Side-chain changes in a minibinder designed against a DUF192 domain-containing protein

The target is a DUF192 domain-containing protein from Pseudomonadaceae.

Target sequence: MSAPIRPVQVWRGDRLLVELQLFRAFSPWQRARGLLGRPSPGALQGHWLQPCNAVHSWFMGYAIDLLFLDASGRVIKRVVALQPWRMAACRHARSVIELAAGEARRLSIEEGDLCLSAP

Starting binder sequence: SEEEEEAYIEMPAKFDKDNAKKLLEILEKNEDKDDIVLELKEILEAYANGKEPDEKKLEAFLRNFHPV

This is the structural model for those sequences.
């Protein structure tokens, strides 16, 4: 049985910036629930939603950082601290990484960075 | 399980008129103006006016739209 959490490397050019531990929503129910009723992710932790190009924070009690990724895993939009009761979207995105508010900035993850899942 | 079904809120397959109006008020404060946000507003406006929007358009939208 494979673990639900997967390492994801963030690259800038040929430089490895950081490795994240991301929970991948395996079932439609997991994707439909998201972080609702769960605490904010911890350091270097988060969720990876695929397919996804839009998210909402309705009914949430805390803010969340978002990285919208294209089909190759490249960050094409970064949203810092999406507040509760908001929506964020990116037409060209194919997936979304969700991190605790402030983590994208603390880890210096920027648009153009490449996120790759380790085997 | 019955507790799992009660533990989360699913995006409905369609909205009632009152919920659509409330969500439109929420979206009016939204800073993100991506075309997808505008698409959701269009869908909700149909429901708020007592109409049924194109079901295929709604299904396609919901496939990529998730809670955080």
């Amino acid at each position: 049985m494979s673990a639900p959490i997967r390492p994801v490397q963030v690259w800038r050019g040929d430089r490895l910036l950081v490795e994240l531990q991301l929970f991948r929503a395996f079932s439609p129910w997991q994707r439909a629930r998201g972080l609702l009723g769960r605490p904010s992710p911890g350091a270097l932790q988060g969720h990876w939603l695929q397919p996804c190009n839009a998210v909402h924070s309705w009914f949430m009690g805390y803010a969340i950082d978002l990285l919208f990724l294209d089909a190759s895993g490249r960050v094409i939009k970064r949203v810092v601290a999406l507040q509760p009761w908001r929506m964020a979207a990116c037409r060209h995105a194919r997936s979304v990484i969700e991190l605790a508010a402030g983590e994208a900035r603390r880890l210096s993850i920027e648009e153009g960075d490449l996120c790759l899942s380790a085997p | 399980s019955e507790e799992e079904e009660e533990a989360y809120i699913e995006m409905p397959a369609k909205f009632d008129k009152d919920n659509a109006k409330k969500l439109l008020e929420i979206l009016e404060k939204n800073e993100d103006k991506d075309d997808i946000v505008l698409e959701l507003k269009e869908i909700l406006e149909a429901y708020a006016n007592g109409k049924e929007p194109d079901e295929k358009k709604l299904e396609a939208f919901l496939r990529n739209f998730h809670p955080v």

All structures and effects described here come from computer predictions and comparisons between them, not from measurement.

The first step makes the mutation F61W in the binder's fourth helix, where F61 grazes target M87. Predicted binding drops sharply relative to the starting design, which remains the incumbent. The variant cannot be placed reliably on the target. One possible reason is that the larger indole ring does not fit the space between the helix and M87.

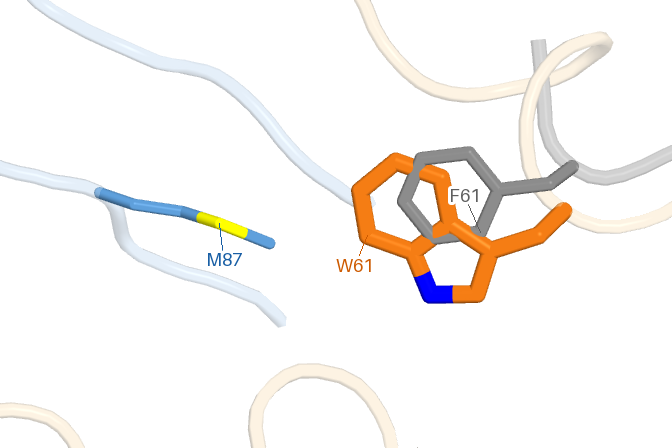
F61W beside target M87, with the old side chain in gray, the new one in orange and target residues in blue. The close-ups each come from a single predicted structure, whose polar contacts are dashed; only those that persist from model to model count as bonds in the text.

The next step combines M11E and D35E. Binder M11 lies in a loop against target W58, and D35, in the third helix, forms a salt bridge with target R91. The pair improves predicted binding and becomes the incumbent. E35 keeps the salt bridge and also lies against R91, while E11 has no stable target contact and binder Y8 loses touch with target R33. The longer acid may suit the arginine, but this step cannot separate the two mutations.

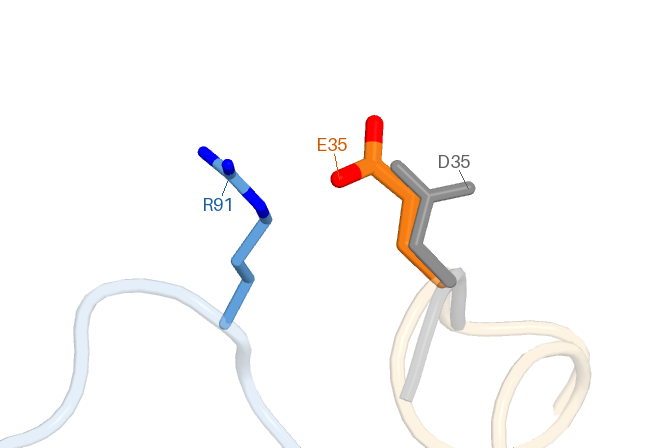
D35E beside target R91.

N64G removes a side chain at the end of the binder's fourth helix. N64 rests against target C52 and N53, and its backbone hydrogen-bonds to those of N53 and A54. Computationally, the variant binds far less favorably than the incumbent. Its position on the target is uncertain. Glycine can still form backbone hydrogen bonds, so the cost probably comes from added flexibility or the missing side-chain contact.

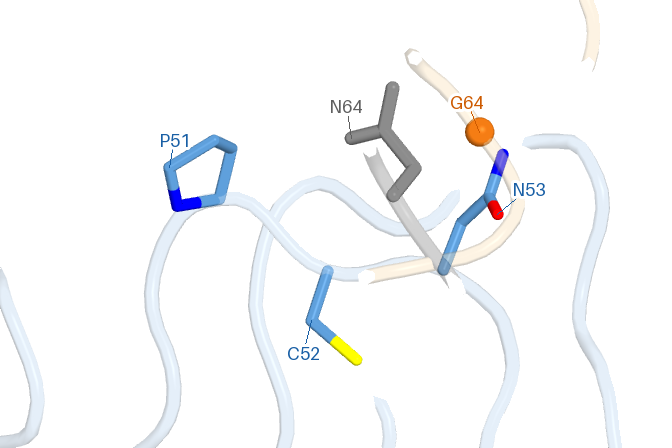
N64G, overlaid on the earlier design's pose, with target P51, C52 and N53.

F65N alters the binder's short strand, where F65 sits among target A54, V55, H56, W58 and M87. In the model, this mutation greatly weakens the interaction, and no dependable binding arrangement emerges. A small polar amide is probably a poor substitute for an aromatic ring in this largely nonpolar site.

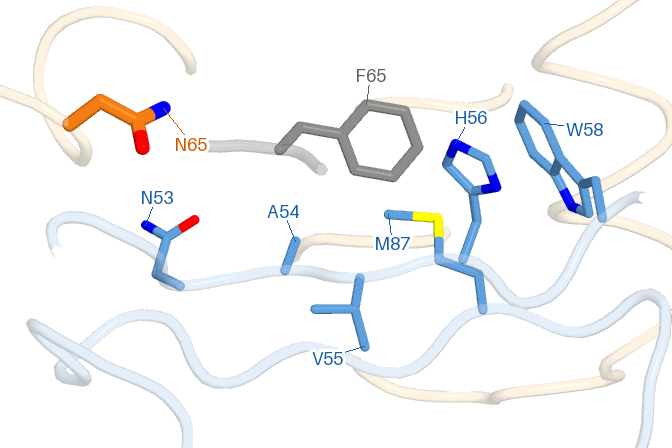
F65N, overlaid on the earlier design's pose, with target A54, V55, H56, W58 and M87.

I36V trims a methyl group from a residue in the binder's third helix that touches target A89 and R91. Binding rises, according to the model, and V36 joins E11 and E35 in the incumbent. Valine touches the same residues, while binder F65 loses its contact with target V55. The smaller side chain may let the helix sit more comfortably, although the contacts do not explain the gain.

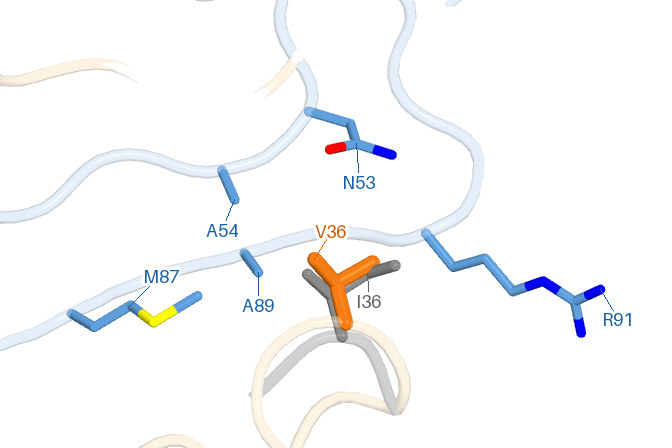
I36V with target N53, A54, M87, A89 and R91.

A13G and E31L are tested together. Binder A13, in the second helix, has no regular target contact, whereas loop residue E31 forms a salt bridge with target R86. The pair weakens predicted binding substantially and is discarded. Neither new residue holds a contact, though binder F65 regains target V55. The lost salt bridge and a helix loosened by glycine are both plausible causes.

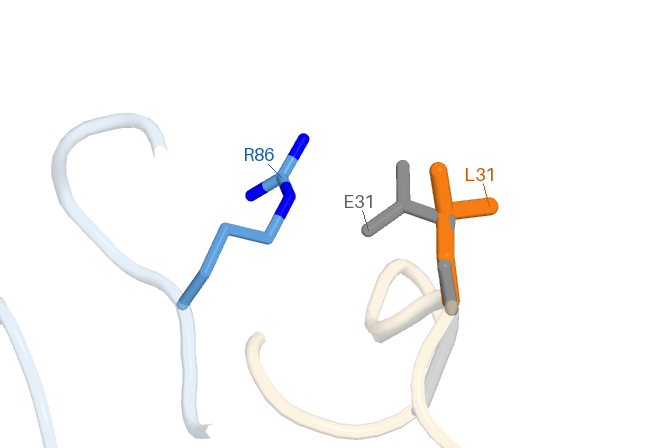
E31L beside target R86.

H66E changes a binder strand residue that lies against target R31 and C52, hydrogen-bonds to the backbone of P51, and pairs its own backbone with those of A54 and H56. The computed binding is much less favorable than the incumbent's, and the model cannot settle on a placement. Although an acid might seem suited to R31, glutamate lacks the flat ring and cannot normally donate a side-chain hydrogen bond to a backbone carbonyl, which may explain the loss.

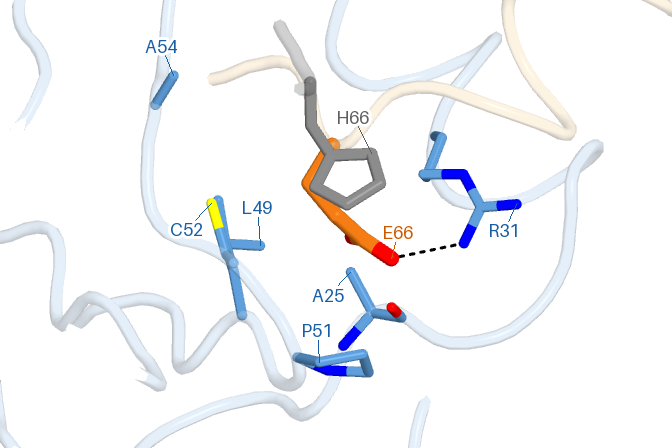
H66E with target R31, L49, P51, C52 and A54.

L40V shortens a residue in the binder's third helix that contacts target W58 and M87. Its predicted effect is a much weaker interaction. V40 still reaches M87 but not W58; elsewhere, binder N64 loses target C52 and binder F65 gains target V55. Leucine's reach appears necessary to span this hydrophobic patch, and valine is also less favorable in a helix.

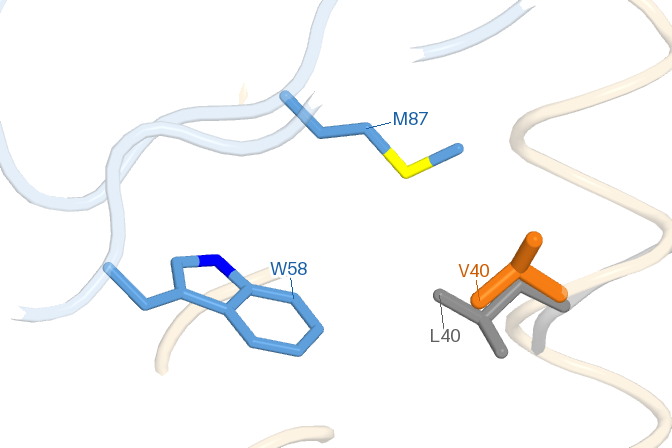
L40V with target W58 and M87.

The following step pairs E4Y with the reversion V36I. Binder E4, in the first helix, makes no lasting target contact, and V36 touches target A89 and R91. Modelled binding drops, so the incumbent stands. Y4 finds no partner, I36 keeps the same neighbors, and binder F65 again meets target V55. The result agrees with the earlier preference for valine, though E4Y may contribute.

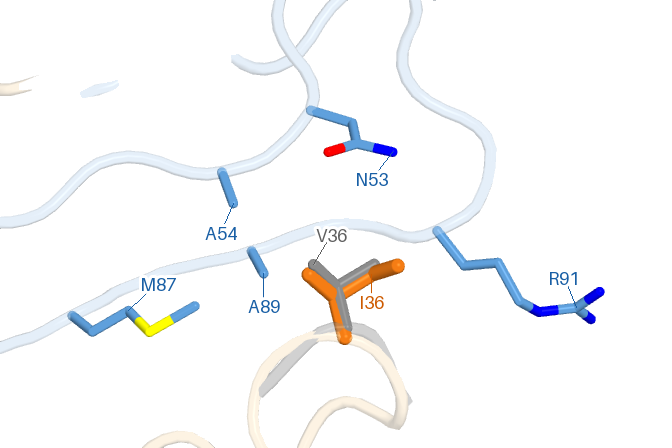
V36I with target N53, A54, M87, A89 and R91.

N64T and F65S change the junction of the binder's last helix and strand. N64 engages target C52, N53 and A54, while F65 contacts target A54, H56, W58 and M87. Together they weaken predicted binding severely, leaving no trustworthy model of the complex. Loss of the aromatic ring could suffice, as with F65N, so the effect of threonine remains unknown.

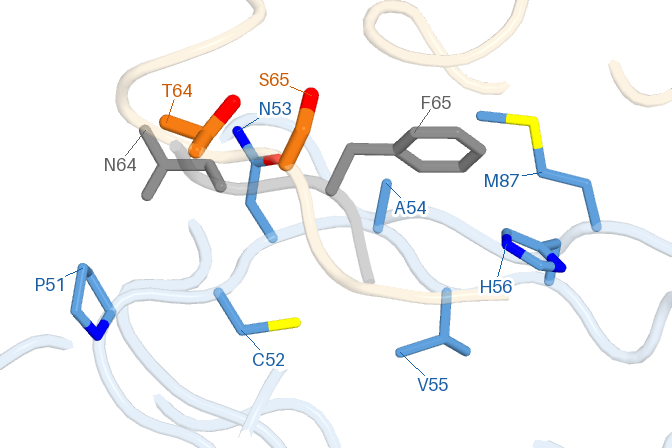
N64T and F65S, overlaid on the earlier design's pose, with target C52, N53, A54, H56 and M87.

N64Q lengthens by one methylene the binder amide that rests on target C52 and N53. Computationally, the variant binds less favorably than the incumbent. Q64 preserves the backbone pairing with N53 and A54 and still touches N53, but exchanges packing against C52 for a hydrogen bond to its backbone. Binder F65 also gains target V55. The new bond may not repay the lost packing and the cost of ordering a more flexible side chain.

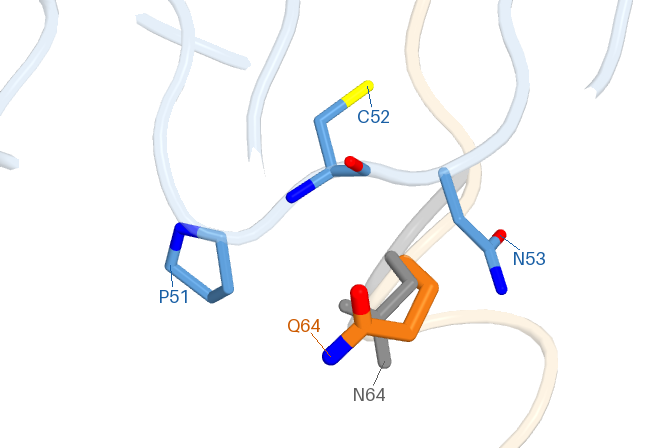
N64Q with target P51, C52 and N53.

D32Y and V68A affect separate parts of the binder. Loop residue D32 forms a salt bridge with target K77, touches A88 and hydrogen-bonds to the backbone of A89. The terminal V68 makes backbone hydrogen bonds with target L35 and H56 and nestles among V55, S57, M60 and I64. The combination is predicted to weaken the interaction greatly, and the binder's location becomes uncertain. Either the lost charge or the reduced hydrophobic bulk could be responsible.

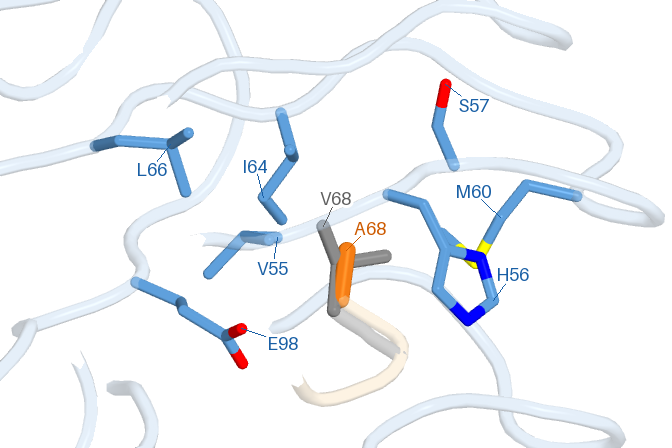
V68A with target V55, H56, S57, M60 and I64.

L27M and D34E come next. Binder L27, in the second helix, touches target M87; loop residue D34 lies against target A89 and C90 and hydrogen-bonds to the backbone of R91. Binding falls steeply in the prediction, which yields no reliable docking position. A longer acid may overshoot the backbone bond, or methionine may disturb the helix's packing, but neither is tested alone.

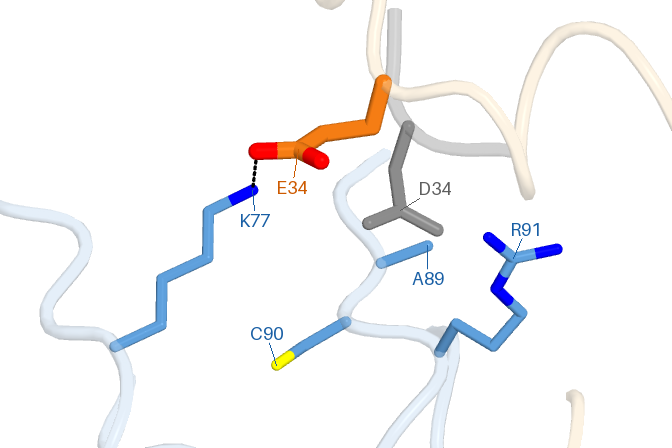
D34E with target K77, A89, C90 and R91.

E3L is combined with N64W. Binder E3, in the first helix, only brushes target W29, while N64 contacts target C52 and N53 and pairs with the target backbone. The pair has essentially no effect on predicted binding and is not kept. L3 has no stable contact. W64 retains the backbone bonds and spreads over target P51, C52, N53 and R94, while binder I9 and F65 gain target P28 and V55, respectively. The position apparently accommodates a large ring, but the added contacts bring no net benefit in this combination.

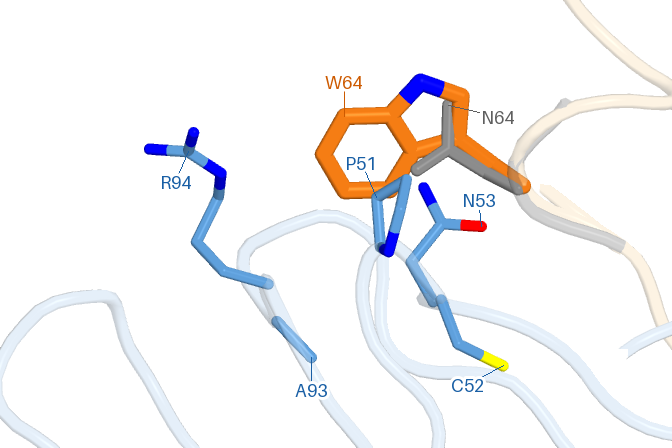
N64W with target P51, C52, N53, A93 and R94.

D32N neutralizes the binder loop residue that pairs with target K77 and contacts A88 and A89. Its computed binding compares very unfavorably with the incumbent's, and no well-defined complex results. Because asparagine is nearly the same size as aspartate, the charge is probably what matters, both for the salt bridge and for accepting a backbone hydrogen bond. The same loss could account for the result with D32Y and V68A.

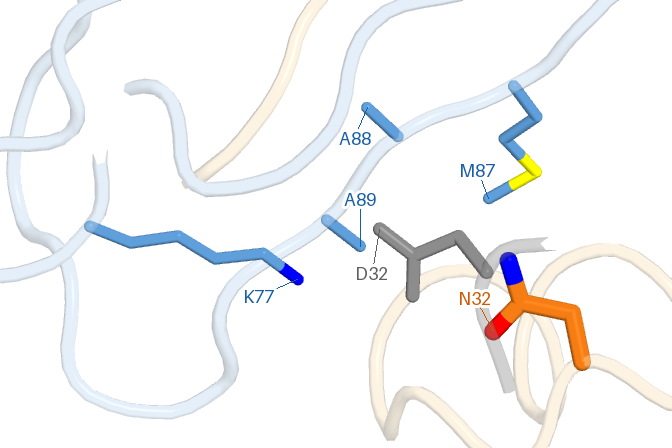
D32N, overlaid on the earlier design's pose, with target K77, M87, A88 and A89.

D16L replaces an acid in the binder's second helix that has no consistent target contact. This mutation strengthens the predicted interaction and is carried into the incumbent. L16 lies against target W58. The first helix also makes new contacts, with binder E5 touching target L36 and F59 and binder Y8 hydrogen-bonding to target H56, while binder L27 leaves target M87. Leucine probably helps by covering the tryptophan with a nonpolar surface, and the accompanying rearrangement may add to the gain.

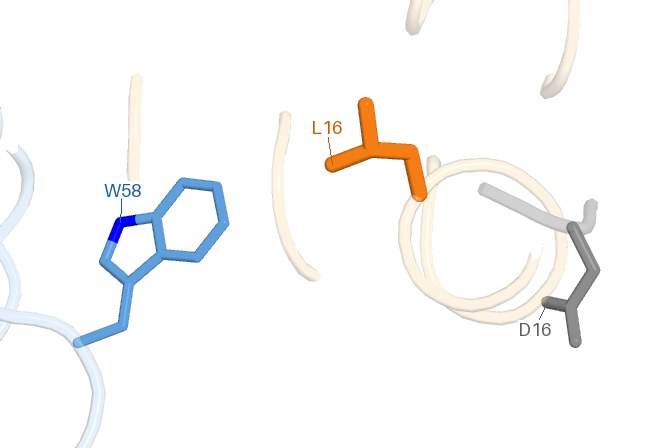
D16L beside target W58, with the old binder overlaid on the new pose.

E5K reverses the charge of the first-helix binder residue now lying against target L36 and F59. Binding declines, according to the model, and E5 stays. K5 touches the same residues, so the contacts offer no direct explanation. A positive charge may be unwelcome near target R33.

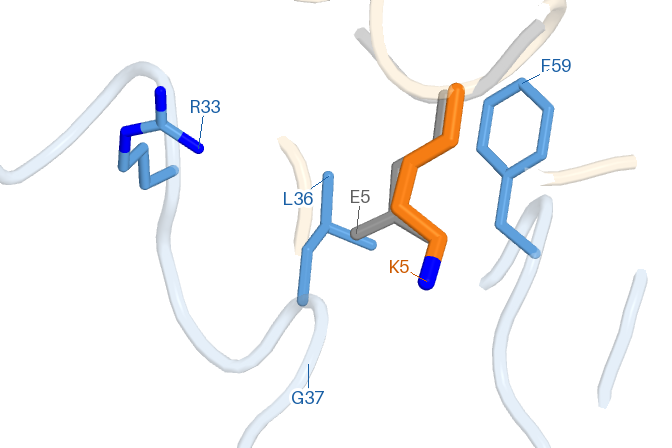
E5K with target R33, L36, G37 and F59.

E35D restores the original acid in the binder's third helix, where E35 rests against target R91 and forms a salt bridge with it. The reversion leaves predicted binding about unchanged, and the incumbent keeps E35. D35 makes both interactions. Either acid seems adequate in this background, which cautions against crediting the earlier joint gain to D35E rather than M11E.

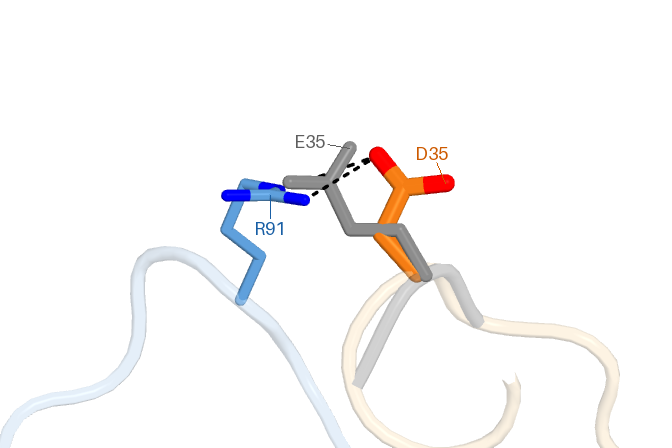
E35D beside target R91.

N30G and V37A shrink binder residues that both touch target M87. N30, in a loop, also hydrogen-bonds to the M87 backbone, and V37 belongs to the third helix. Computationally, the variant binds less favorably than the incumbent and is set aside. G30 only skims target R86 and M87, and the hydrogen bond disappears. A37 still touches M87, but binder F61 and F65 no longer do, although F65 gains target V55. Thinner coverage of the methionine is a likely cause, to which either mutation could contribute.

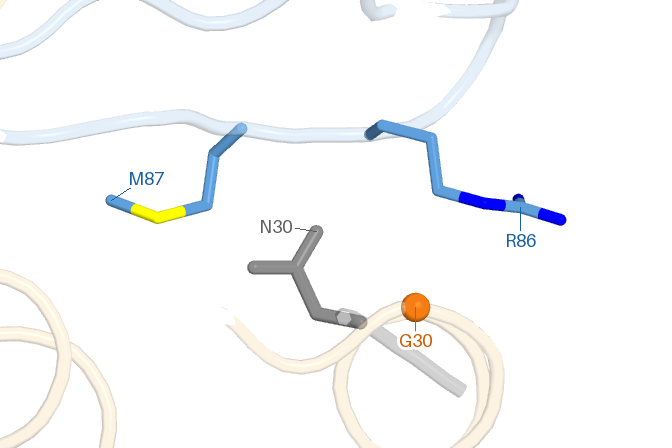
N30G with target R86 and M87.

The best design overall therefore carries M11E, D16L, D35E and I36V. It is predicted to bind far better than the starting design, and its interface is modelled with confidence.

Final binder sequence: SEEEEEAYIEEPAKFLKDNAKKLLEILEKNEDKDEVVLELKEILEAYANGKEPDEKKLEAFLRNFHPV

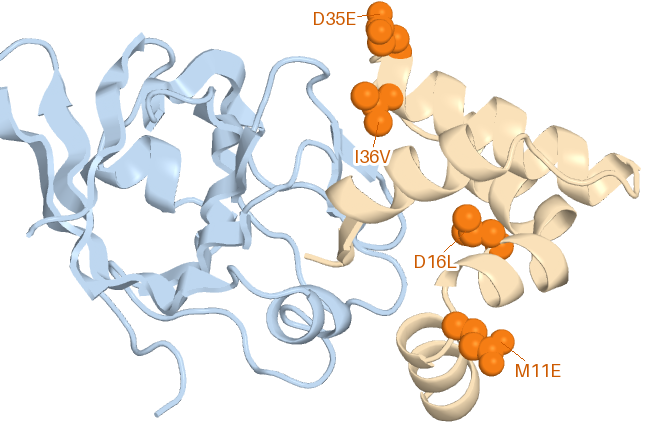
The final complex, with the target in pale blue, the binder in pale orange and side chains that differ from the start as orange spheres.

The predictions favor a binder whose C-terminal segment pairs its backbone with target N53, A54 and H56. This segment is best served by the aromatic F65 against target W58 and M87, and by H66, which offers a ring and a hydrogen bond donor near target R31 and P51. Binder position 64 does well with asparagine and appears to tolerate tryptophan, whereas glutamine and especially glycine are disfavored. V68 occupies a largely nonpolar site, although its contribution is not isolated.

Around target W58 and M87, the models favor hydrophobic side chains of matching size: leucine at binder positions 16 and 40, and phenylalanine rather than tryptophan at 61. Valine is preferred to isoleucine at binder position 36, beside target A89 and R91. The target's basic residues are best met by acids, above all binder D32 against K77, with either aspartate or glutamate at 35 against R91. Binder N30 and D34, which hydrogen-bond to the target backbone, are worth retaining, though the evidence comes only from paired mutations. The changes to avoid, on these predictions, are neutralizing D32, making position 65 small and polar, putting glutamate at 66, shortening L40 and placing lysine at 5.